Engineer: The target is a helix-turn-helix transcriptional regulator from Desulfovibrionaceae, possibly just one domain of it, and the design is an 85-residue minibinder.

Target: MFKSNIKKIMNEKKVTIRDAVEVSGLSSATIHKLRDDEGIAECRLSTLAKIGSALGVKTKRLYDEVEDRMVEKE

Starting design: SVEREADRLVDEFDELDVYKKTEEAIEKVAEFVRRARSPEVAVRYLEILLEEGEKDLREDPNVPYGRGYVEALRRRLREERKKLQ

Predicted complex (target, then binder):
């Protein structure tokens, strides 16, 4: 399971979605998708590289791989 | 100004990340139109969103909020423009 850090990074750097679209060349829908945990897990690495370049961060900083905790243990 | 106020509404709406739920996105658009200080701001806000939505559909016809959202934006924009006459 992946967790997207893109929304957090954009907020820290005060980059709006419209800013990210302009600099990365990605669509608004793609930026929104990348900000979502399920969405980032489905994206191409080349797409991550574009948003990483636009935000000034390495691709590995855009996400974390975490254990899936959706299954209840009760 | 109208443009600046519309830009702020767009940026605030974008932060909600409602892109994958068409009905929720449409409801939020209606809410933001009601928050706009004037019909001119509402119209400009909708124009910006519609331009973004049309670009999204051209690049990927299967975007989660799809054609239904874009059509709802077109309909709402027509309604708000009538208020300006």
């Amino acid at each position: 399971m992946f967790k997207s850090n893109i929304k957090k990074i954009m907020n820290e750097k005060k980059v709006t979605i419209r800013d990210a679209v302009e600099v990365s060349g990605l669509s608004s829908a793609t930026i929104h998708k990348l900000r979502d945990d399920e969405g980032i897990a489905e994206c191409r690495l080349s797409t991550l590289a574009k948003i990483g370049s636009a935000l000034g961060v390495k691709t590995k900083r855009l996400y974390d791989e975490v254990e899936d905790r959706m299954v209840e243990k009760e | 100004s109208v443009e600046r106020e519309a830009d702020r509404l767009v940026d605030e709406f974008d932060e909600l990340d409602v892109y994958k739920k068409t009905e929720e996105a449409i409801e939020k658009v209606a809410e933001f139109v009601r928050r706009a200080r004037s019909p001119e701001v509402a119209v400009r806000y909708l124009e910006i969103l519609l331009e973004e939505g049309e670009k999204d559909l051209r690049e990927d016809p299967n975007v989660p909020y799809g054609r239904g959202y874009v059509e709802a934006l077109r309909r709402r924009l027509r309604e708000e423009r009538k208020k300006l006459q």

How does it sit?

Analyst: Every structure and outcome here is a computational estimate, and none has been measured. In the binder's first helix, Asp7 forms a salt bridge with target Arg18, while Val10, Asp11 and Asp14 rest against Arg18, Thr16 and Ile17 respectively. Binder Glu15, Asp17 and Lys20 pair with charges among target Lys7, Arg35 and Asp36, and the loop residue Tyr19 lies on target His32. From the third helix, Glu52 also pairs with Arg18, and Asp56 hydrogen-bonds to the backbone of target Ser28 and Ala29.

Engineer: The first trial changes glutamate 15 to aspartate and tyrosine 19 to glycine. Is binding worse or better?

Analyst: Worse, by prediction, with no reliable pose. A shorter acid may struggle to reach target Arg35, and glycine has no ring to lay against His32. Either could be responsible.

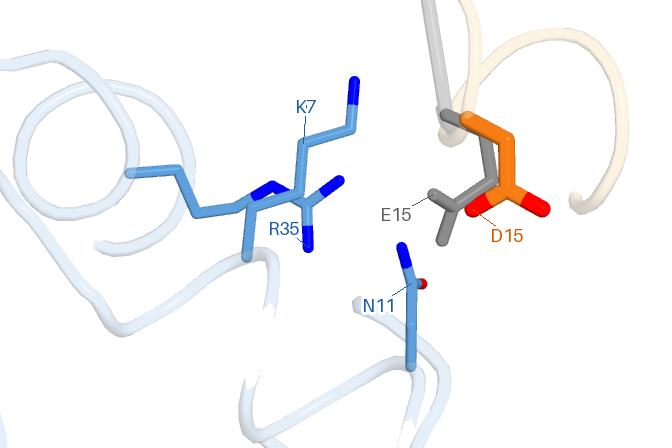
Glutamate 15 to aspartate, overlaid on the earlier pose near target Lys7, Asn11 and Arg35, with the old side chain gray, the new orange and target residues blue. Here and below, any dashes link polar atoms that lie close in one sampled model; the text follows the consensus of the predictions, so the two can differ.

Engineer: Does changing aspartate 56 to glycine and lysine 82 to arginine lose or gain affinity?

Analyst: It gains predicted affinity and becomes the running best. Gly56 trades the aspartate's contacts for a backbone hydrogen bond to target Ser27. Binder Glu15, Glu52 and Lys55 now bond to the backbone of target Ile17, Ser28 and Gly25 respectively, though both glutamates give up their salt bridges. Removing the side chain may let the third helix settle closer. Position 82, in the fourth helix, makes no lasting contact either way.

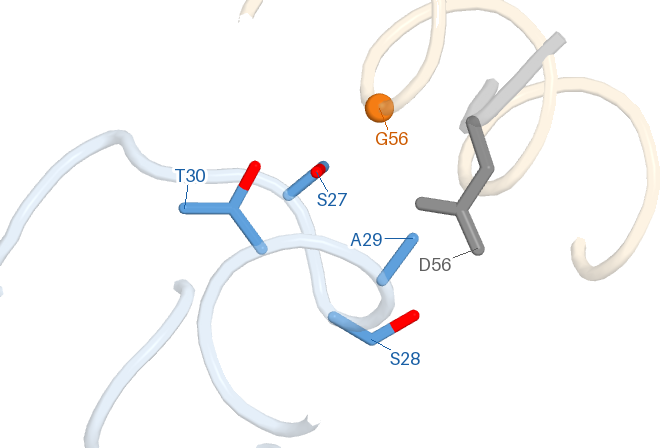
Aspartate 56 to glycine, beside target Ser27, Ser28, Ala29 and Thr30.

Engineer: How is the bound state affected by changing aspartates 7 and 11 to glutamine and glutamate 52 to tyrosine?

Analyst: It is predicted to be strongly destabilised, and its geometry is uncertain. Neutral glutamine cannot keep Asp7's salt bridge to target Arg18, and tyrosine may be too bulky where Glu52 meets target Ser28.

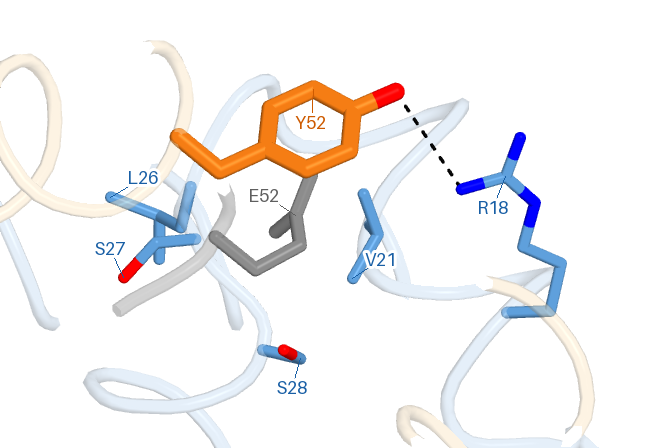
Glutamate 52 to tyrosine, with target Arg18, Val21 and Leu26 to Ser28.

Engineer: Is binding worse or better with aspartate 7 to proline, aspartate 11 to glutamate and glutamate 52 to leucine?

Analyst: Far worse in the model, which finds no convincing placement. Proline removes the charge facing target Arg18 and may distort the first helix, while leucine's side chain cannot hydrogen-bond to target Ser28.

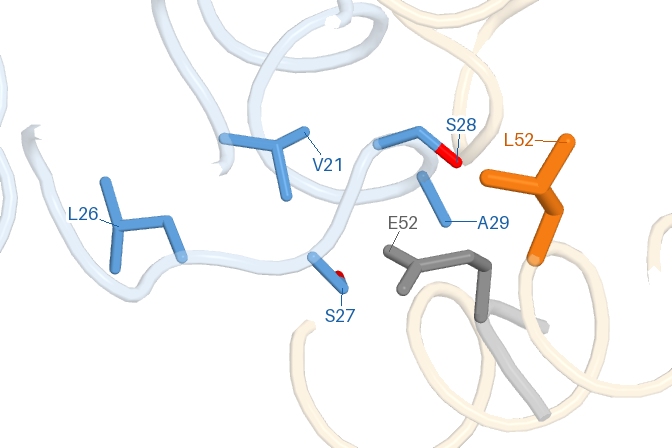
Glutamate 52 to leucine, overlaid on the earlier pose near target Val21 and Leu26 to Ala29.

Engineer: Would glutamate 15 to arginine with tyrosine 19 to phenylalanine lose or gain affinity?

Analyst: It is expected to lose affinity. Arg15 drops the hydrogen bond to target Ile17, and Phe19 stays on His32 but leaves Ala29. A new backbone bond from binder Glu59 to target Arg44 apparently does not compensate.

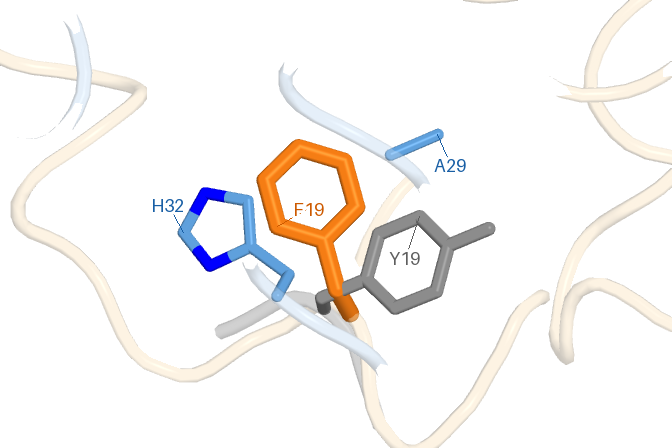
Tyrosine 19 to phenylalanine, beside target Ala29 and His32.

Engineer: What happens to the bound state with aspartate 14 to threonine, aspartate 17 to glutamate and isoleucine 48 to asparagine?

Analyst: The model has it greatly destabilised, with no trustworthy pose. Binder Asp14 sits against target Ile17, and Asp17 pairs with Lys7, so reshaping them could disturb both contacts. Ile48 only grazes target Arg18, but a polar replacement might weaken the binder's own packing.

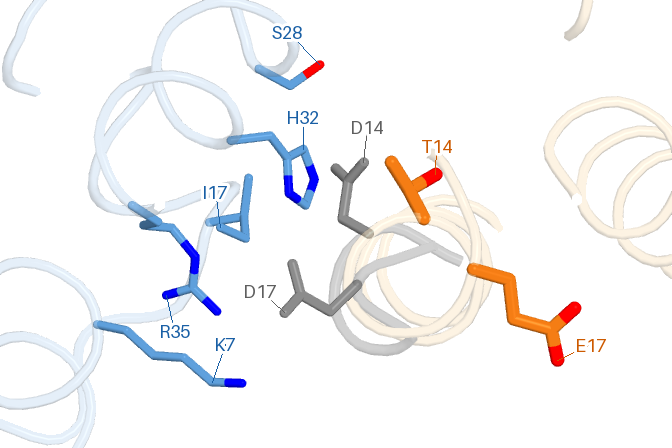
Aspartate 14 to threonine and aspartate 17 to glutamate, overlaid on the earlier pose near target Lys7, Ile17, His32 and Arg35.

Engineer: Next come aspartate 17 to serine, glutamate 52 to aspartate and glutamate 59 to isoleucine. Worse or better?

Analyst: Predicted binding is worse, and the pose is unresolved. Serine gives up the charge facing target Lys7. In the third helix, Glu59 hydrogen-bonds to target Ser27 and Thr30, which isoleucine's side chain cannot do. The effect of shortening binder Glu52 cannot be separated from these.

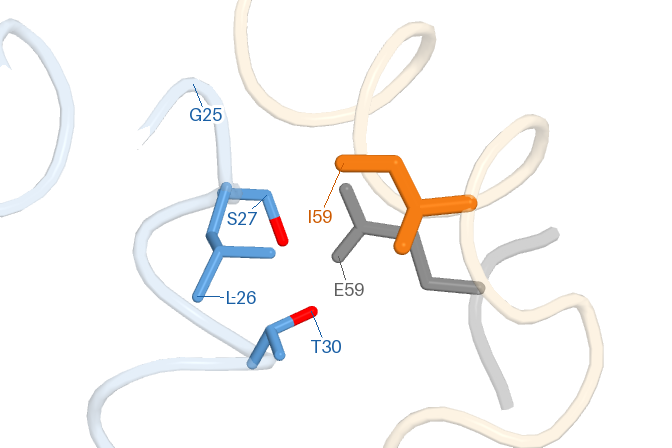
Glutamate 59 to isoleucine, with target Gly25 to Ser27 and Thr30.

Engineer: Is affinity lost or gained with glutamate 24 to arginine, lysine 55 to glutamate and valine 63 to aspartate?

Analyst: A large loss is predicted, without a dependable structure. Binder Lys55 donates a hydrogen bond to the backbone of target Gly25, a role glutamate cannot fill. Binder Val63 only brushes target Lys33, and Glu24, in the second helix, has no stable contact.

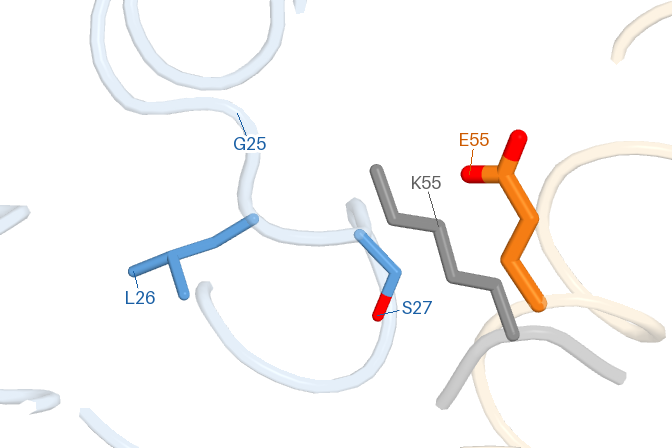
Lysine 55 to glutamate, beside target Gly25, Leu26 and Ser27.

Engineer: How does the bound state respond to tyrosine 19 to glycine, lysine 55 to asparagine and aspartate 60 to lysine?

Analyst: It is heavily destabilised in the prediction, and no clear pose emerges. Glycine removes the ring on target His32, and asparagine may fall short of Gly25. The binder's loop residue Asp60 pairs with target Lys33, so lysine there probably turns attraction into repulsion.

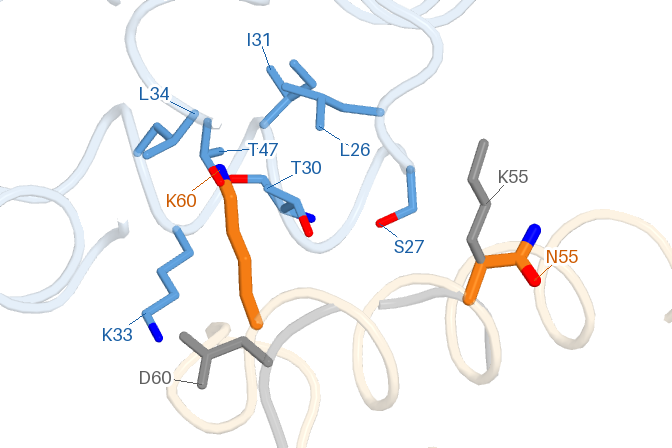
Lysine 55 to asparagine and aspartate 60 to lysine, overlaid on the earlier pose near target Leu26, Ser27, Thr30 and Lys33.

Engineer: Is binding worse or better with aspartate 7 to glutamate, glutamate 52 to tryptophan and glutamate 59 to aspartate?

Analyst: Computed binding is far worse, with the placement in doubt. Both acid swaps preserve charge but alter reach, toward target Arg18 and toward Ser27 and Thr30. Tryptophan may also crowd target Ser28.

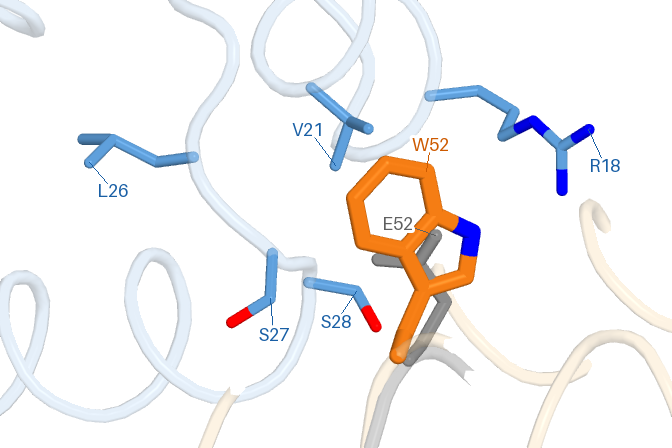
Glutamate 52 to tryptophan, overlaid on the earlier pose near target Arg18, Val21 and Leu26 to Ser28.

Engineer: Do aspartate 14 to tyrosine, glutamate 52 to aspartate and valine 63 to isoleucine lose or gain affinity?

Analyst: They bring a large predicted gain, and all carry forward into the new running best. Tyr14 keeps the contact with target Ile17 and the backbone bond to His32, and spreads across Arg18, Val21 and Ser28. Asp52 bonds to both the backbone and side chain of target Ser28. Ile63, in a loop, reaches target Ala29 and Thr30. Binder Lys20 loses its pairing with Asp36. Fuller packing and a closer polar fit plausibly share the credit. Asp52 also appeared in a losing trial, so the accompanying changes matter.

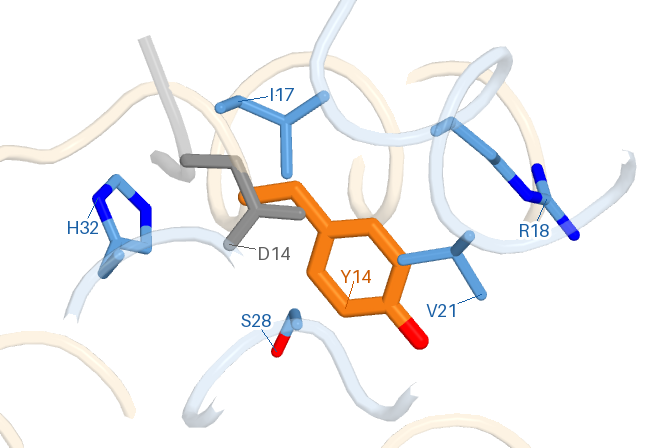
Aspartate 14 to tyrosine, with target Ile17, Arg18, Val21, Ser28 and His32.

Engineer: What do leucine 16 to alanine, aspartate 52 to glutamate and glutamate 59 to lysine do to the bound state?

Analyst: They are predicted to destabilise it severely, leaving no credible pose. Lys59 puts a donor where an acid accepted hydrogen bonds from target Ser27 and Thr30, and Glu52 may lose the aspartate's fit at Ser28. The binder's loop residue Leu16 hardly reaches target His32 anyway.

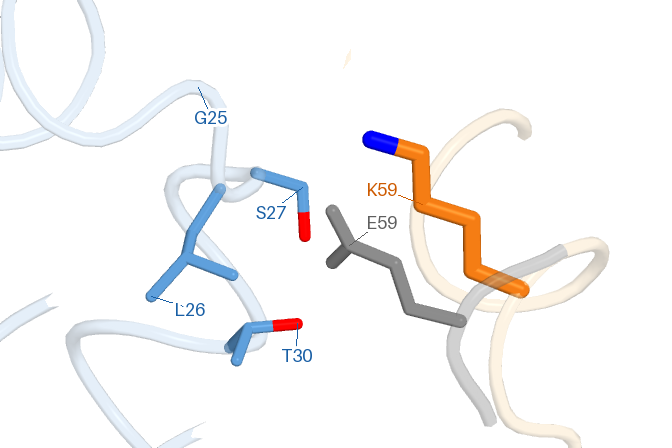
Glutamate 59 to lysine, beside target Gly25 to Ser27 and Thr30.

Engineer: Take leucine 16 to alanine, tyrosine 19 to glycine and lysine 55 to arginine. Worse or better?

Analyst: Far worse, as modelled. Tyr19 covers target His32, Lys33 and Asp36 in the running best, whereas neither Gly19 nor Ala16 holds a contact. Arg55 stays against target Ser27 but loses Leu26 and the bond to Gly25, so keeping the charge does not preserve the fit.

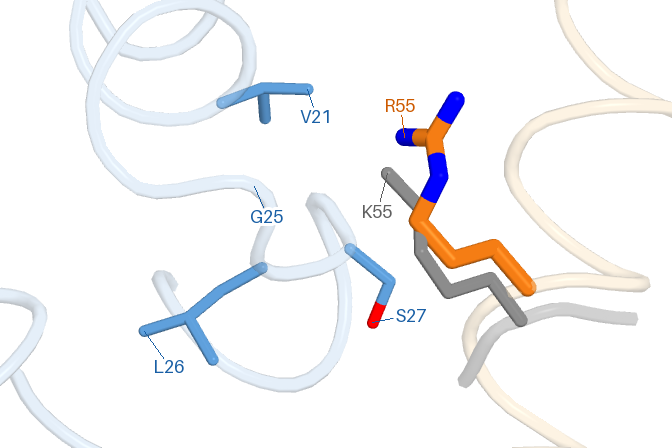
Lysine 55 to arginine, with target Val21 and Gly25 to Ser27.

Engineer: Is affinity lost or gained with tyrosine 14 to isoleucine, tyrosine 19 to phenylalanine and isoleucine 48 to leucine?

Analyst: Lost, according to the model. Ile14 no longer reaches target Val21, and Phe19 only skims His32, suggesting that the tyrosine hydroxyl helps seat that ring. Leu48 has no lasting contact, and binder Val10 comes away from target Arg18.

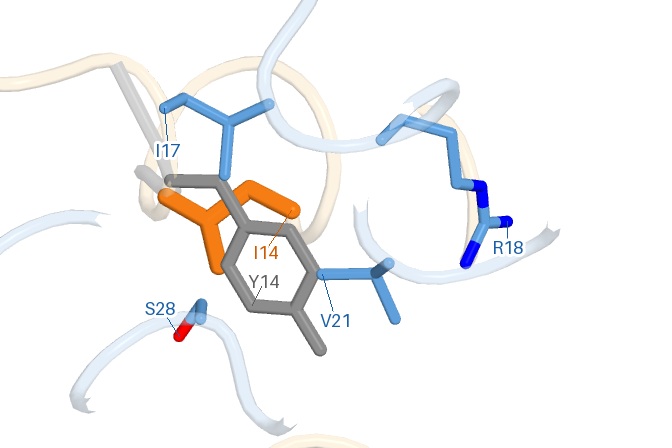
Tyrosine 14 to isoleucine, beside target Ile17, Arg18, Val21 and Ser28.

Engineer: How would you characterise the bound state with glycine 56 to histidine and glutamate 59 to lysine?

Analyst: Greatly destabilised, by prediction. His56 gains packing against target Leu26 and Ser27, but Lys59 loses the hydrogen bonds to Ser27 and Thr30, and binder Asp52 loses its bonds to Ser28. Added bulk, reversed charge or both may displace the third helix.

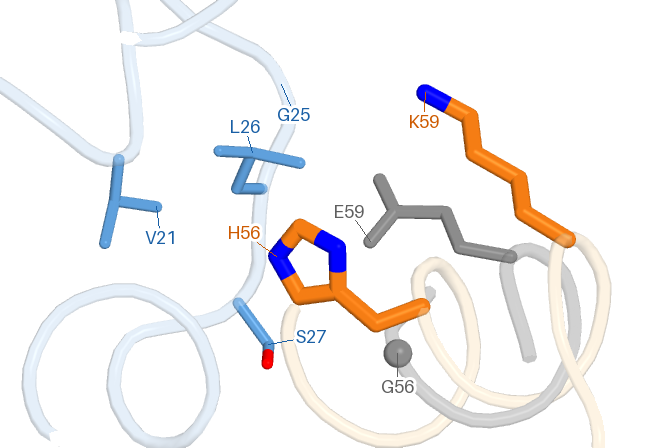
Glycine 56 to histidine and glutamate 59 to lysine, with the old binder overlaid on the new pose near target Val21 and Gly25 to Ser27.

Engineer: Is binding worse or better with aspartate 52 to histidine and tyrosine 65 to glutamine?

Analyst: It is expected to be far worse. His52 rests on target Val21 instead of bonding to Ser28, and binder Lys55 loses its bond to Gly25. In the loop, Gln65 touches target Ala29 as the tyrosine did, so position 52 is the likelier cause.

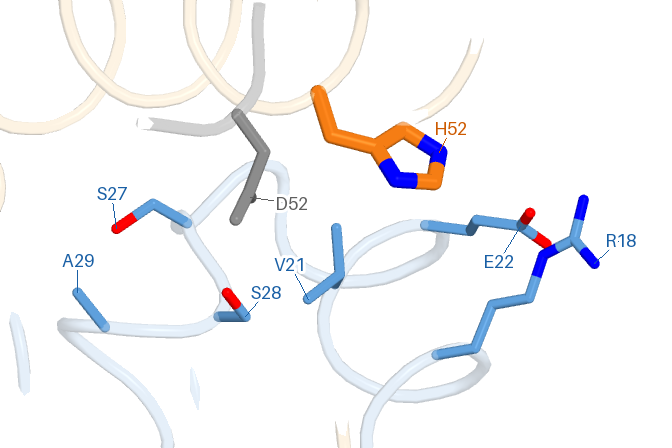
Aspartate 52 to histidine, with target Arg18, Val21, Glu22 and Ser27 to Ala29.

Engineer: Do isoleucine 48 to valine and lysine 55 to tyrosine lose or gain affinity?

Analyst: They lose predicted affinity. Tyr55 keeps the lysine's bond to target Gly25 and its packing on Leu26 and Ser27, while Val48 still grazes Arg18. The contacts do not explain this loss.

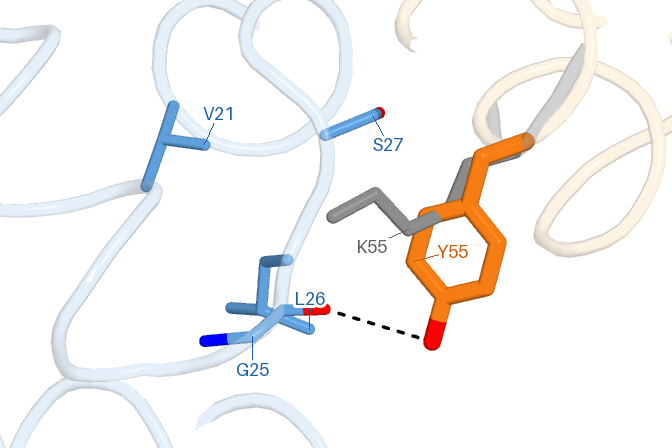
Lysine 55 to tyrosine, beside target Val21 and Gly25 to Ser27.

Engineer: What is the impact on the bound state of tyrosine 14 to aspartate and proline 39 to alanine?

Analyst: It is destabilised in the model. Asp14 retains target Ile17 and the backbone bond to His32, but gives up Arg18, Val21 and Ser28. Position 39, in the third helix, has no steady contact either way, which points to the missing ring, though an effect on the fold remains possible.

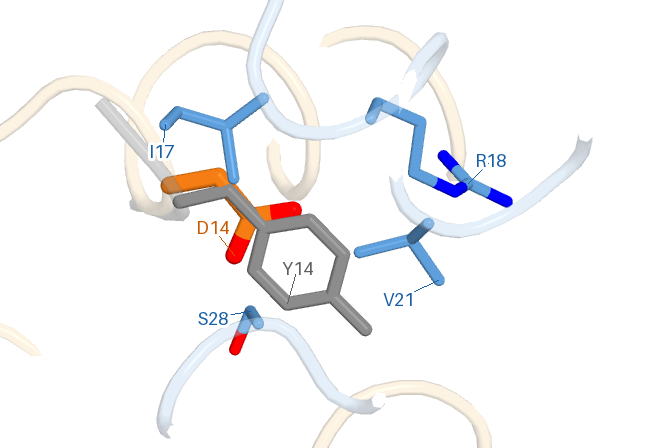
Tyrosine 14 to aspartate, with target Ile17, Arg18, Val21 and Ser28.

Engineer: Which design is best overall?

Analyst: The one that adds Tyr14, Asp52, Gly56, Ile63 and Arg82 to the starting design. Its predicted binding is far better than at the start, and its interface is modelled with confidence.

Final design: SVEREADRLVDEFYELDVYKKTEEAIEKVAEFVRRARSPEVAVRYLEILLEDGEKGLREDPNIPYGRGYVEALRRRLREERRKLQ

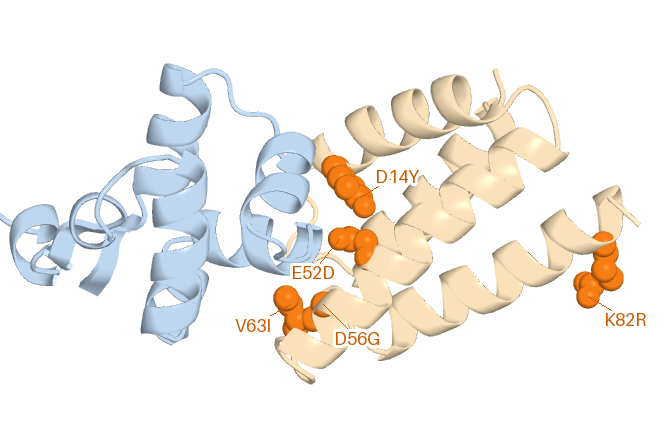
The final complex, with the target pale blue, the binder pale orange and side chains that differ from the start as orange spheres.

Engineer: What does this target want from a binder?

Analyst: The predictions favor a broad aromatic side chain at binder position 14, covering target Ile17, Arg18, Val21 and Ser28, and tyrosine at 19 against His32. Along target Gly25 to Thr30, they favor a close hydrogen-bonding fit: lysine at 55 for Gly25, a short acid at 52 for Ser28 and glutamate at 59 for Ser27 and Thr30, with glycine at 56 leaving room. Isoleucine at 63 adds nonpolar packing on Ala29 and Thr30. Binder Asp7 and Asp11 face target Arg18, Asp60 faces Lys33, and Glu15 bonds to the backbone of Ile17.

They disfavor bulk at binder positions 52 and 56, positive charge at 59 or 60, replacing Lys55, and stripping the rings from 14 or 19. Every trial combines changes, so these preferences for individual positions remain inferences.